The target is Peptidase M15, from bacteria.

Target sequence: MQLEHFSLDEFKCKHCGKVLMKEEFLSMLDKARDLADVPFVITSGYRCEKHNRNVGGTPNSSHIKGYAADIATRNSADRFKIVFGLIMAGFRRIGIGEDFVHVDNDPEKPSGVVWTYYKKKK

Starting binder: GEESLKELMKERWKKHMKPMLKKVFSKNEEQKKSLEELSKAIEKGDIKEFLKLMQEMEKKFKGNATFEKLILLLTVFIIMAMDEAEDD

Modelled complex:
Amino acid sequence: MQLEHFSLDEFKCKHCGKVLMKEEFLSMLDKARDLADVPFVITSGYRCEKHNRNVGGTPNSSHIKGYAADIATRNSADRFKIVFGLIMAGFRRIGIGEDFVHVDNDPEKPSGVVWTYYKKKK
Amino acid sequence: GEESLKELMKERWKKHMKPMLKKVFSKNEEQKKSLEELSKAIEKGDIKEFLKLMQEMEKKFKGNATFEKLILLLTVFIIMAMDEAEDD
């Protein structure tokens, strides 16, 4: 697989070292990076079942399936550009954290959703 | 509060949102009109009108993939602006 903006090692599981990412996800993420025109710092990609449990992930986590990544957001300007690139590339599932954005294209989950991790006020 | 949100949304719209949307949502007259209406509302600080326009577009363009992307992006834009304004 050829990616313009990423190496596969950026997505490796921190516990087992494997990179079991779906090719379609990585291709779409590469397109998103190009559209956003800012660096994506990947803080989590593929997670093996043990690592997923250790970080509090659910058993059906999109990270286990290789459909997800978490991208660091250091400031408001970059966060906005990152989310723009993700949506324009075709991603329809976006989770907003205080200092990261979760993105996935998991076909087994509802499409067209945005959620937050740390502020549930509305 | 509300004034902080208005100014933050105006700043973020001008600097980031509008230029990027022009690249993608200016391919036909419907897209151009929608972007112009959204821009006018936010540049005046009229958040109620901005939200009303979003609701109208969501209903009018239901099932249209391009406008569904736009609505999702605008939703995120609002969420992030509200979150940032509350921290002030």
């Amino acid at each position: 697989m050829q990616l313009e903006h990423f190496s596969l090692d950026e997505f490796k599981c921190k516990h087992c070292g494997k990179v079991l990412m779906k090719e379609e996800f990585l291709s779409m993420l590469d397109k998103a990076r190009d559209l956003a025109d800012v660096p994506f710092v990947i803080t989590s990609g593929y997670r093996c079942e043990k690592h997923n449990r250790n970080v509090g992930g659910t058993p059906n986590s999109s990270h286990i399936k290789g459909y997800a990544a978490d991208i660091a957001t250091r400031n408001s300007a970059d966060r906005f550009k990152i989310v723009f690139g993700l949506i324009m590339a075709g991603f329809r599932r976006i989770g907003i954290g205080e200092d990261f954005v979760h993105v996935d294209n998991d076909p087994e989950k509802p499409s067209g959703v945005v959620w937050t991790y740390y502020k549930k006020k509305k | 509060g509300e004034e902080s949100l208005k100014e933050l949304m105006k700043e973020r719209w001008k600097k980031h949102m509008k230029p990027m949307l022009k690249k993608v949502f200016s391919k036909n007259e419907e897209q151009k009109k929608s972007l112009e209406e959204l821009s006018k509302a936010i540049e005046k600080g009229d958040i109620k009108e901005f939200l009303k326009l979003m609701q109208e577009m969501e209903k009018k363009f239901k099932g249209n993939a391009t406008f569904e992307k736009l609505i999702l992006l605008l939703t995120v834009f609002i969420i992030m602006a509200m979150d940032e304004a509350e921290d002030d």

Every structure and binding outcome here is computed, not measured.

## Trial 1: positions 72, 79 and 84

We change the binder's L to I at position 72, I to F at position 79 and E to S at position 84. Predicted affinity is lower than for the starting design, which remains our working design.

All three sit on helix 4. L72 packs against target I87, R92, G112 and V114, I79 grazes target V114 and T116, and E84 hydrogen-bonds to target S76. The variant has no reliable placement, and we can't tell whether new branching, extra bulk or a shorter reach is responsible.

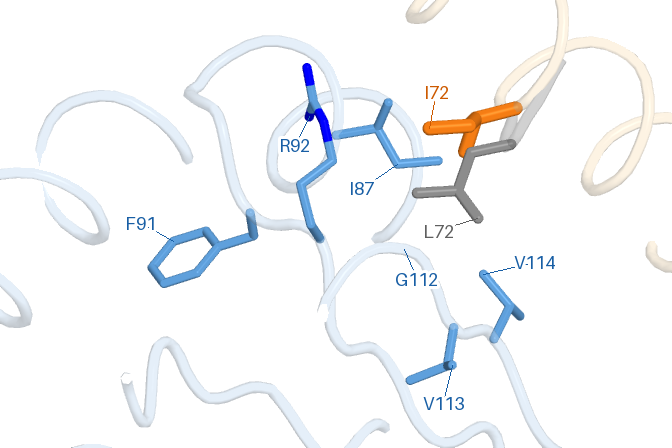
L to I at binder position 72 near target I87, R92, G112 and V114, with the old side chain gray, the new one orange and target residues blue. Throughout, dashed lines are the polar contacts of just the one model drawn; some don't hold up in repeat predictions, and the text doesn't count them.

## Trial 2: positions 24, 79 and 83

Next come V to A at position 24, I to V at position 79 and D to A at position 83. The way I see it, this is a predicted gain for binding, and all three edits carry forward.

On helix 1, position 24 trades target M88 for F84. V79 rests against target V114, and A83 meets target Y118, where the aspartate had no steady partner. Small nonpolar side chains may seat the helices better, though no single edit can claim the credit.

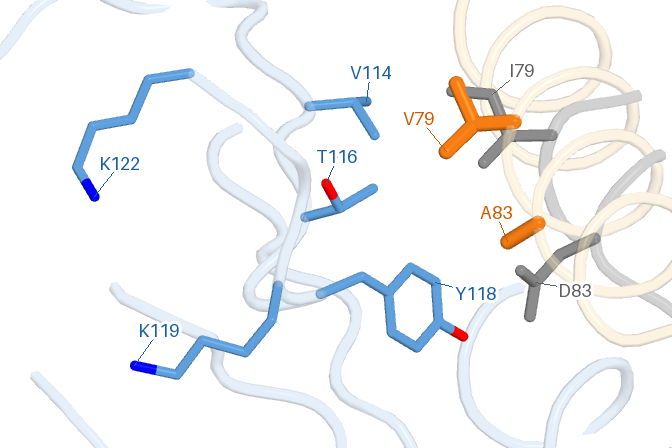
I to V at position 79 and D to A at position 83, near target V114, T116 and Y118.

## Trial 3: position 68

Here's the takeaway for E to M at position 68: predicted binding deteriorates sharply. We keep E68.

This helix 4 glutamate has no steady target contact, so lost contacts don't explain why the variant fails to dock convincingly. Its negative charge may be useful near target R92.

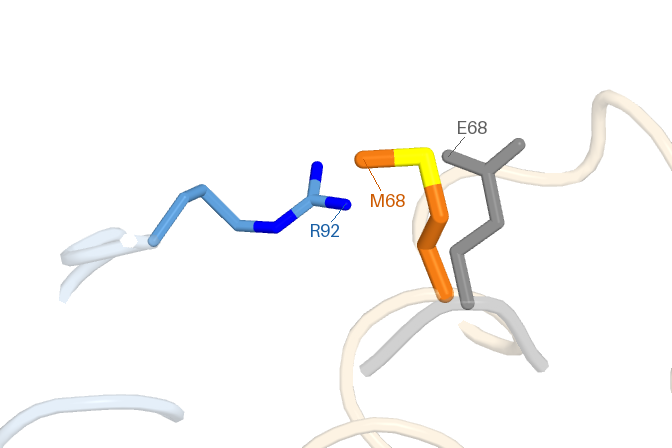
E to M at position 68 near target R92, with the variant laid onto the earlier design's pose.

## Trial 4: position 69

If we introduce K to V at position 69, we can expect looser binding, so the lysine stays.

K69 lies against target I87 and M88 from helix 4, while the valine variant's position is uncertain. Lysine's long hydrocarbon stem can cover nonpolar surface that a short side chain probably can't reach.

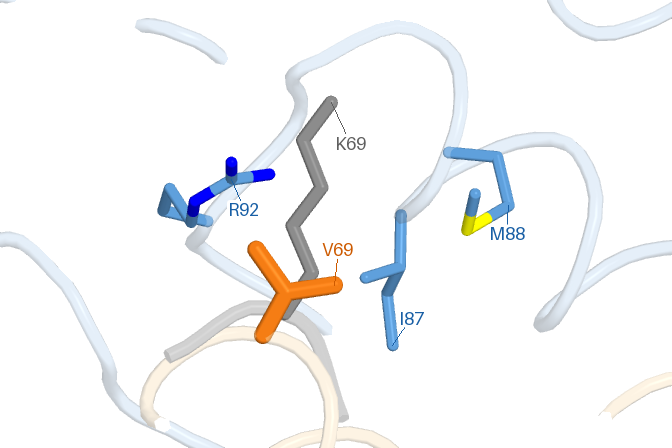
K to V at position 69, near target I87, M88 and R92.

## Trial 5: position 86

With E to D at position 86, the binder is predicted to rank alongside the working design. The edit isn't carried forward.

E86, on helix 4, has no regular partner, and D86 only brushes target K120 and K122. Keeping the charge while shortening a peripheral side chain seems to matter little.

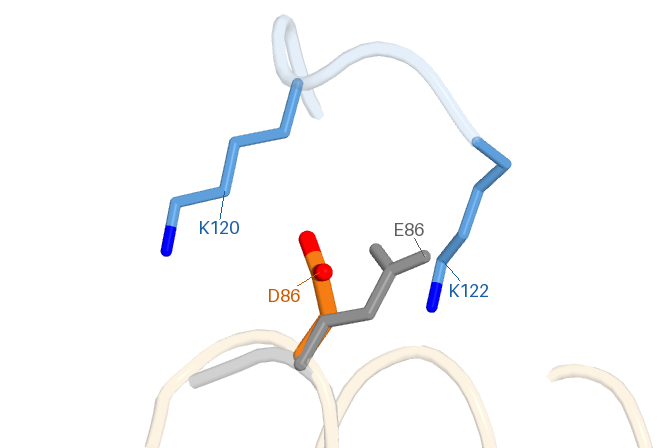
E to D at position 86, near target K120 and K122.

## Trial 6: position 84

The variant with E to Y at position 84 is predicted to perform far worse than the working design, and we drop it.

E84 now touches target S76 only lightly, yet with tyrosine the model finds no dependable pose. A small contact can hide a real preference: an acid plausibly suits this spot near target R79 better than a neutral side chain.

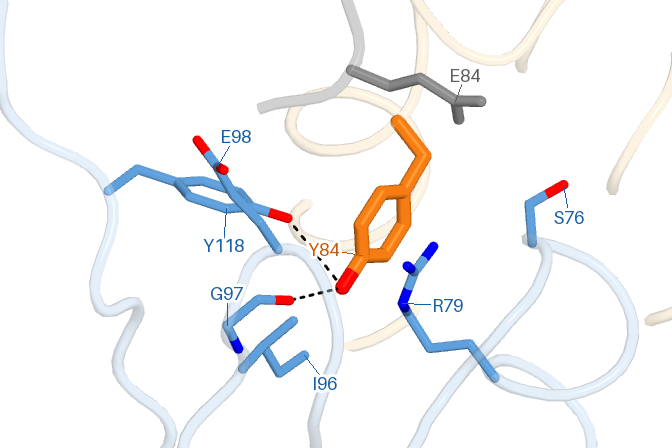
E to Y at position 84, near target S76, R79, E98 and Y118.

## Trial 7: position 83

For A to G at position 83, computed affinity is lower than the working design's. Alanine stays.

Glycine removes the methyl group that meets target Y118, and the complex becomes ill-defined. It also makes helices floppier, so packing and helix stability may both suffer.

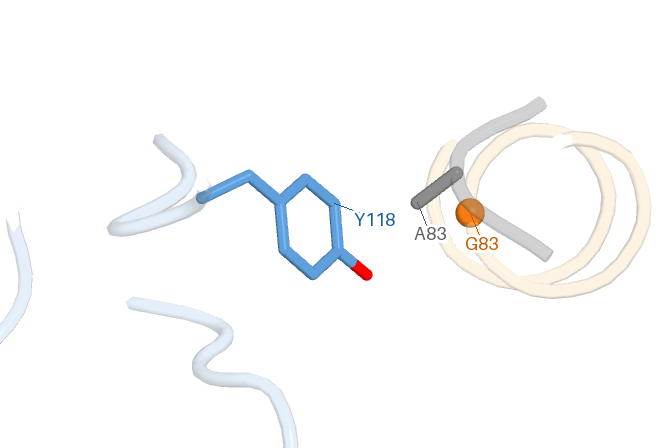
A to G at position 83, near target Y118.

## Trial 8: positions 25, 83 and 86

We combine F to M at position 25, A to D at position 83 and E to D at position 86. I read the prediction as a large loss for binding, and none is kept.

F25, in the loop after helix 1, leans on target M88, A83 on target Y118, and E86 on nothing steady. The variant has no clear docking position. Since D86 alone changes little, suspicion falls on losing the ring at 25 or restoring the charge at 83.

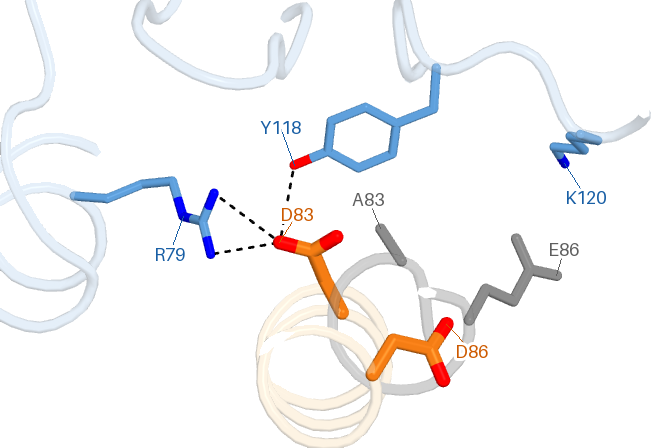
A to D at position 83 and E to D at position 86, near target R79, Y118 and K120.

## Trial 9: position 18

The takeaway for K to L at position 18 is that predicted binding improves. L18 joins the working design.

Neither side chain makes steady contact with the target, so the contacts offer no explanation. Leucine might stabilize helix 1, but that is a guess.

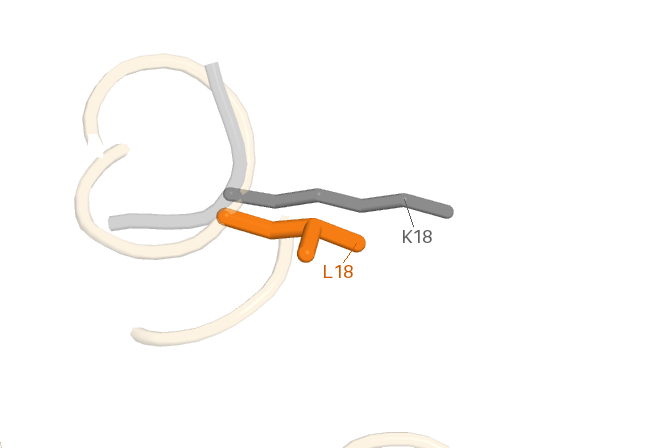
K to L at position 18, with no target residue close enough to draw.

## Trial 10: position 83

Introduce A to I at position 83, and the model predicts looser binding. We stay with alanine.

Isoleucine still meets target Y118, but further along the helix, binder L72 loses target G112. The extra bulk may nudge helix 4 out of place. Taken with the glycine result, this suggests a methyl group is about the size this site prefers.

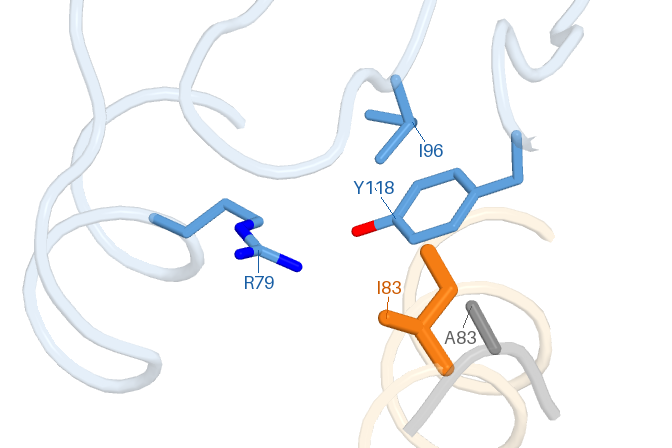
A to I at position 83, near target R79, I96 and Y118.

## Trial 11: positions 12, 20 and 24

With R to Q at position 12, M to L at position 20 and A to V at position 24, the binder's predicted rank is far below the working design's. All three are set aside.

These residues line helix 1. R12 hydrogen-bonds to target S76 and lies against S76 and F80, M20 covers target F80, K81 and F84, and A24 touches target F84. No trustworthy pose emerges afterward, and this trial can't separate the edits' effects.

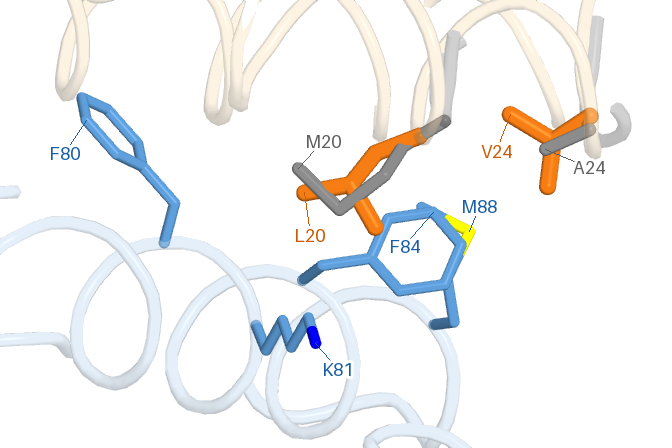
M to L at position 20 and A to V at position 24, near target F80, K81, F84 and M88.

## Trial 12: positions 73, 75 and 80

This variant carries L to I at position 73, T to S at position 75 and M to L at position 80. It is predicted to perform much worse than the working design, which stands.

On helix 4, L73 fits against target V83, F84 and I87, T75 against target V114, and M80 against target R79, F80 and I96. The edits look conservative, but they shift a branch, remove a methyl and stiffen a flexible chain. Any of these could explain why the model can no longer place the binder.

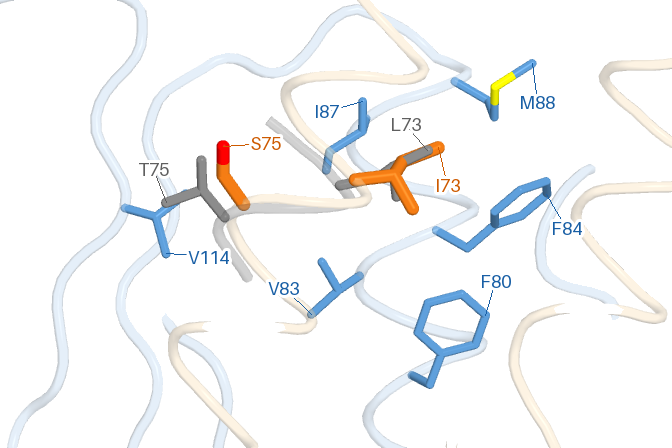
L to I at position 73 and T to S at position 75, near target V83, F84, I87 and V114.

## Trial 13: position 73

For L to V at position 73 alone, predicted affinity falls far below the working design's. Leucine stays.

Valine has less reach toward target V83, F84 and I87, and the binder finds no settled orientation. Like the isoleucine in trial 12, it branches right next to the backbone, which may suit this helical site poorly.

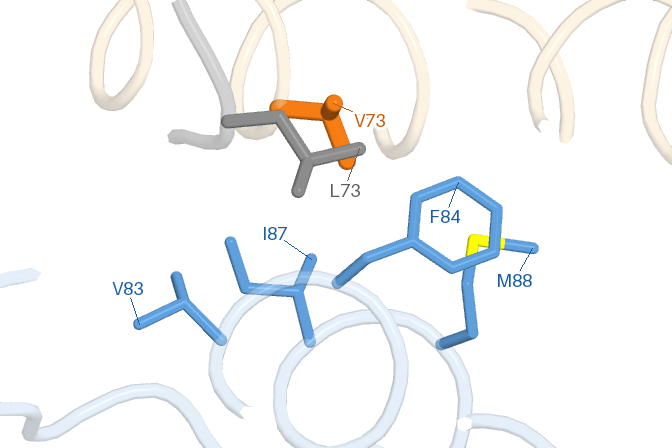
L to V at position 73, near target V83, F84, I87 and M88.

## Trial 14: positions 25 and 68

Now we try F to L at position 25 and E to L at position 68. As I see it, the pair is a heavy predicted loss for binding, and we discard it.

F25 gives up the ring that rests on target M88, while E68 has no steady contact to lose. The resulting pose is unreliable. A nonpolar residue at 68 was already costly in trial 3, so we can't assume position 25 is to blame.

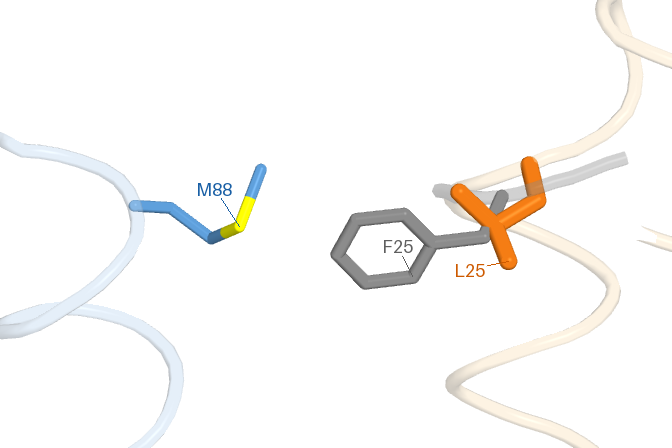
F to L at position 25 near target M88, with the variant laid onto the earlier design's pose.

## Trial 15: positions 24 and 69

Here's the takeaway for A to V at position 24 with K to D at position 69: modelled binding deteriorates badly. Neither edit survives.

A24 touches target F84, while K69 lies along target I87 and M88 and hydrogen-bonds to the M88 backbone. The variant can't be placed with confidence. Aspartate, like valine before it, lacks lysine's reach and its hydrogen-donating tip, though V24 may also contribute.

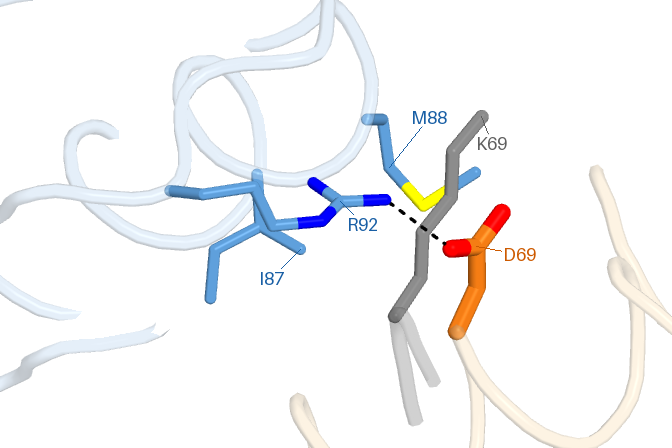
K to D at position 69, near target I87, M88 and R92.

## Trial 16: position 20

If we introduce M to L at position 20 by itself, we can expect tighter binding. It enters the working design.

Leucine keeps methionine's partners, target F80, K81 and F84. Binder A24 picks up target M88, while binder L72 loses target G112. A less flexible nonpolar side chain may fit this aromatic patch better. The loss in trial 11 therefore probably involved the edits at 12 or 24.

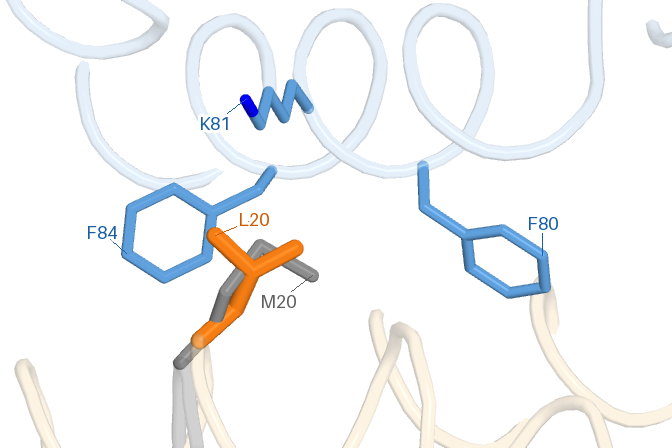
M to L at position 20, near target F80, K81 and F84.

## Trial 17: position 76

With V to A at position 76, the binder is predicted to rank far above the working design, and we adopt the edit.

Valine touches target V83 and V114, whereas alanine keeps only V114. Around it, binder L72 regains target G112, and binder M80 gains target V83 as L73 loses it. Binder K69 also parts from target R92, ending a close approach of two positive charges. Removing bulk seems to let helix 4 settle more comfortably, and alanine favors helices too.

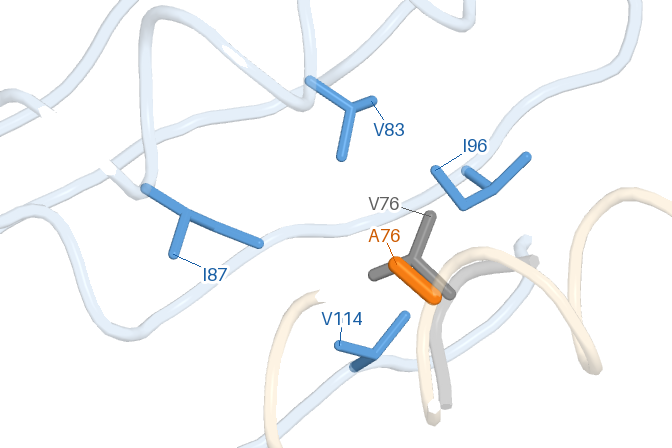
V to A at position 76, near target V83, I87, I96 and V114.

## Trial 18: positions 81 and 87

We make A to V at position 81 and D to H at position 87. The variant is predicted to outperform the working design, and both edits are kept.

V81 grazes target F80, where alanine had no steady contact. D87 sat near the like-charged target E98, while H87 brushes target K121. Relief of that repulsion is a plausible benefit, but neither edit is tested alone.

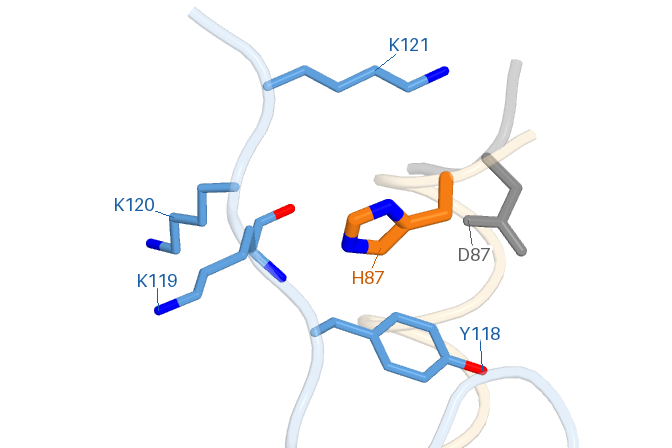
D to H at position 87, near target Y118, K119, K120 and K121.

## What this target wants

The design from trial 18 is the best overall. Its predicted binding is far better than the starting design's, and its modelled interface is confident.

Final binder: GEESLKELMKERWKKHMLPLLKKAFSKNEEQKKSLEELSKAIEKGDIKEFLKLMQEMEKKFKGNATFEKLILLLTAFIVMVMAEAEHD

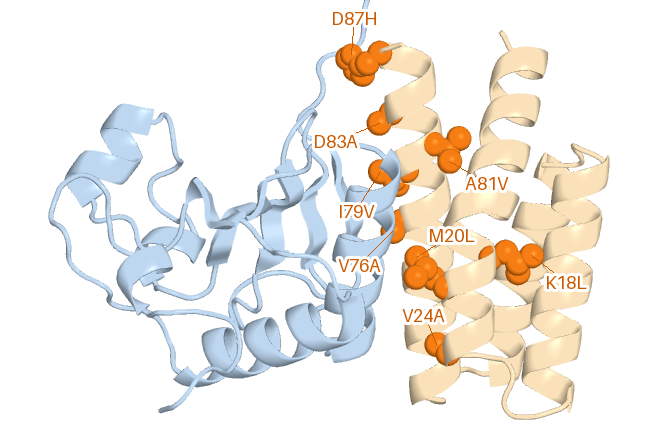
The whole final complex, with the target pale blue, the binder pale orange and side chains that differ from the start as orange spheres.

The predictions favor two helices covering a mostly nonpolar surface. From the binder's helix 1 and the loop after it, R12, H16, M17, L20, A24 and F25 span target S76 to M88, especially the rings of F80 and F84. Leucine is preferred over methionine at 20.

Binder helix 4 pairs long side chains with small ones. L72, L73, F77 and M80 cover target F80, V83, F84, I87, I96 and V114 between them. T75, A76 and V79 sit against target V114, and A83 against target Y118. Alanine is favored at both 76 and 83.

Polar groups complete the fit. Binder K69 hydrogen-bonds to the backbone of target M88, R12 and E84 both hydrogen-bond to target S76, and E84 forms a salt bridge with target R79. The predictions also favor E68 and L18, although neither has a steady contact.

They argue against extra bulk at 76 or 83, glycine at 83, short side chains at 69 or 73, nonpolar replacements for E68, tyrosine at 84 and, more tentatively, like charges facing target R92 or E98.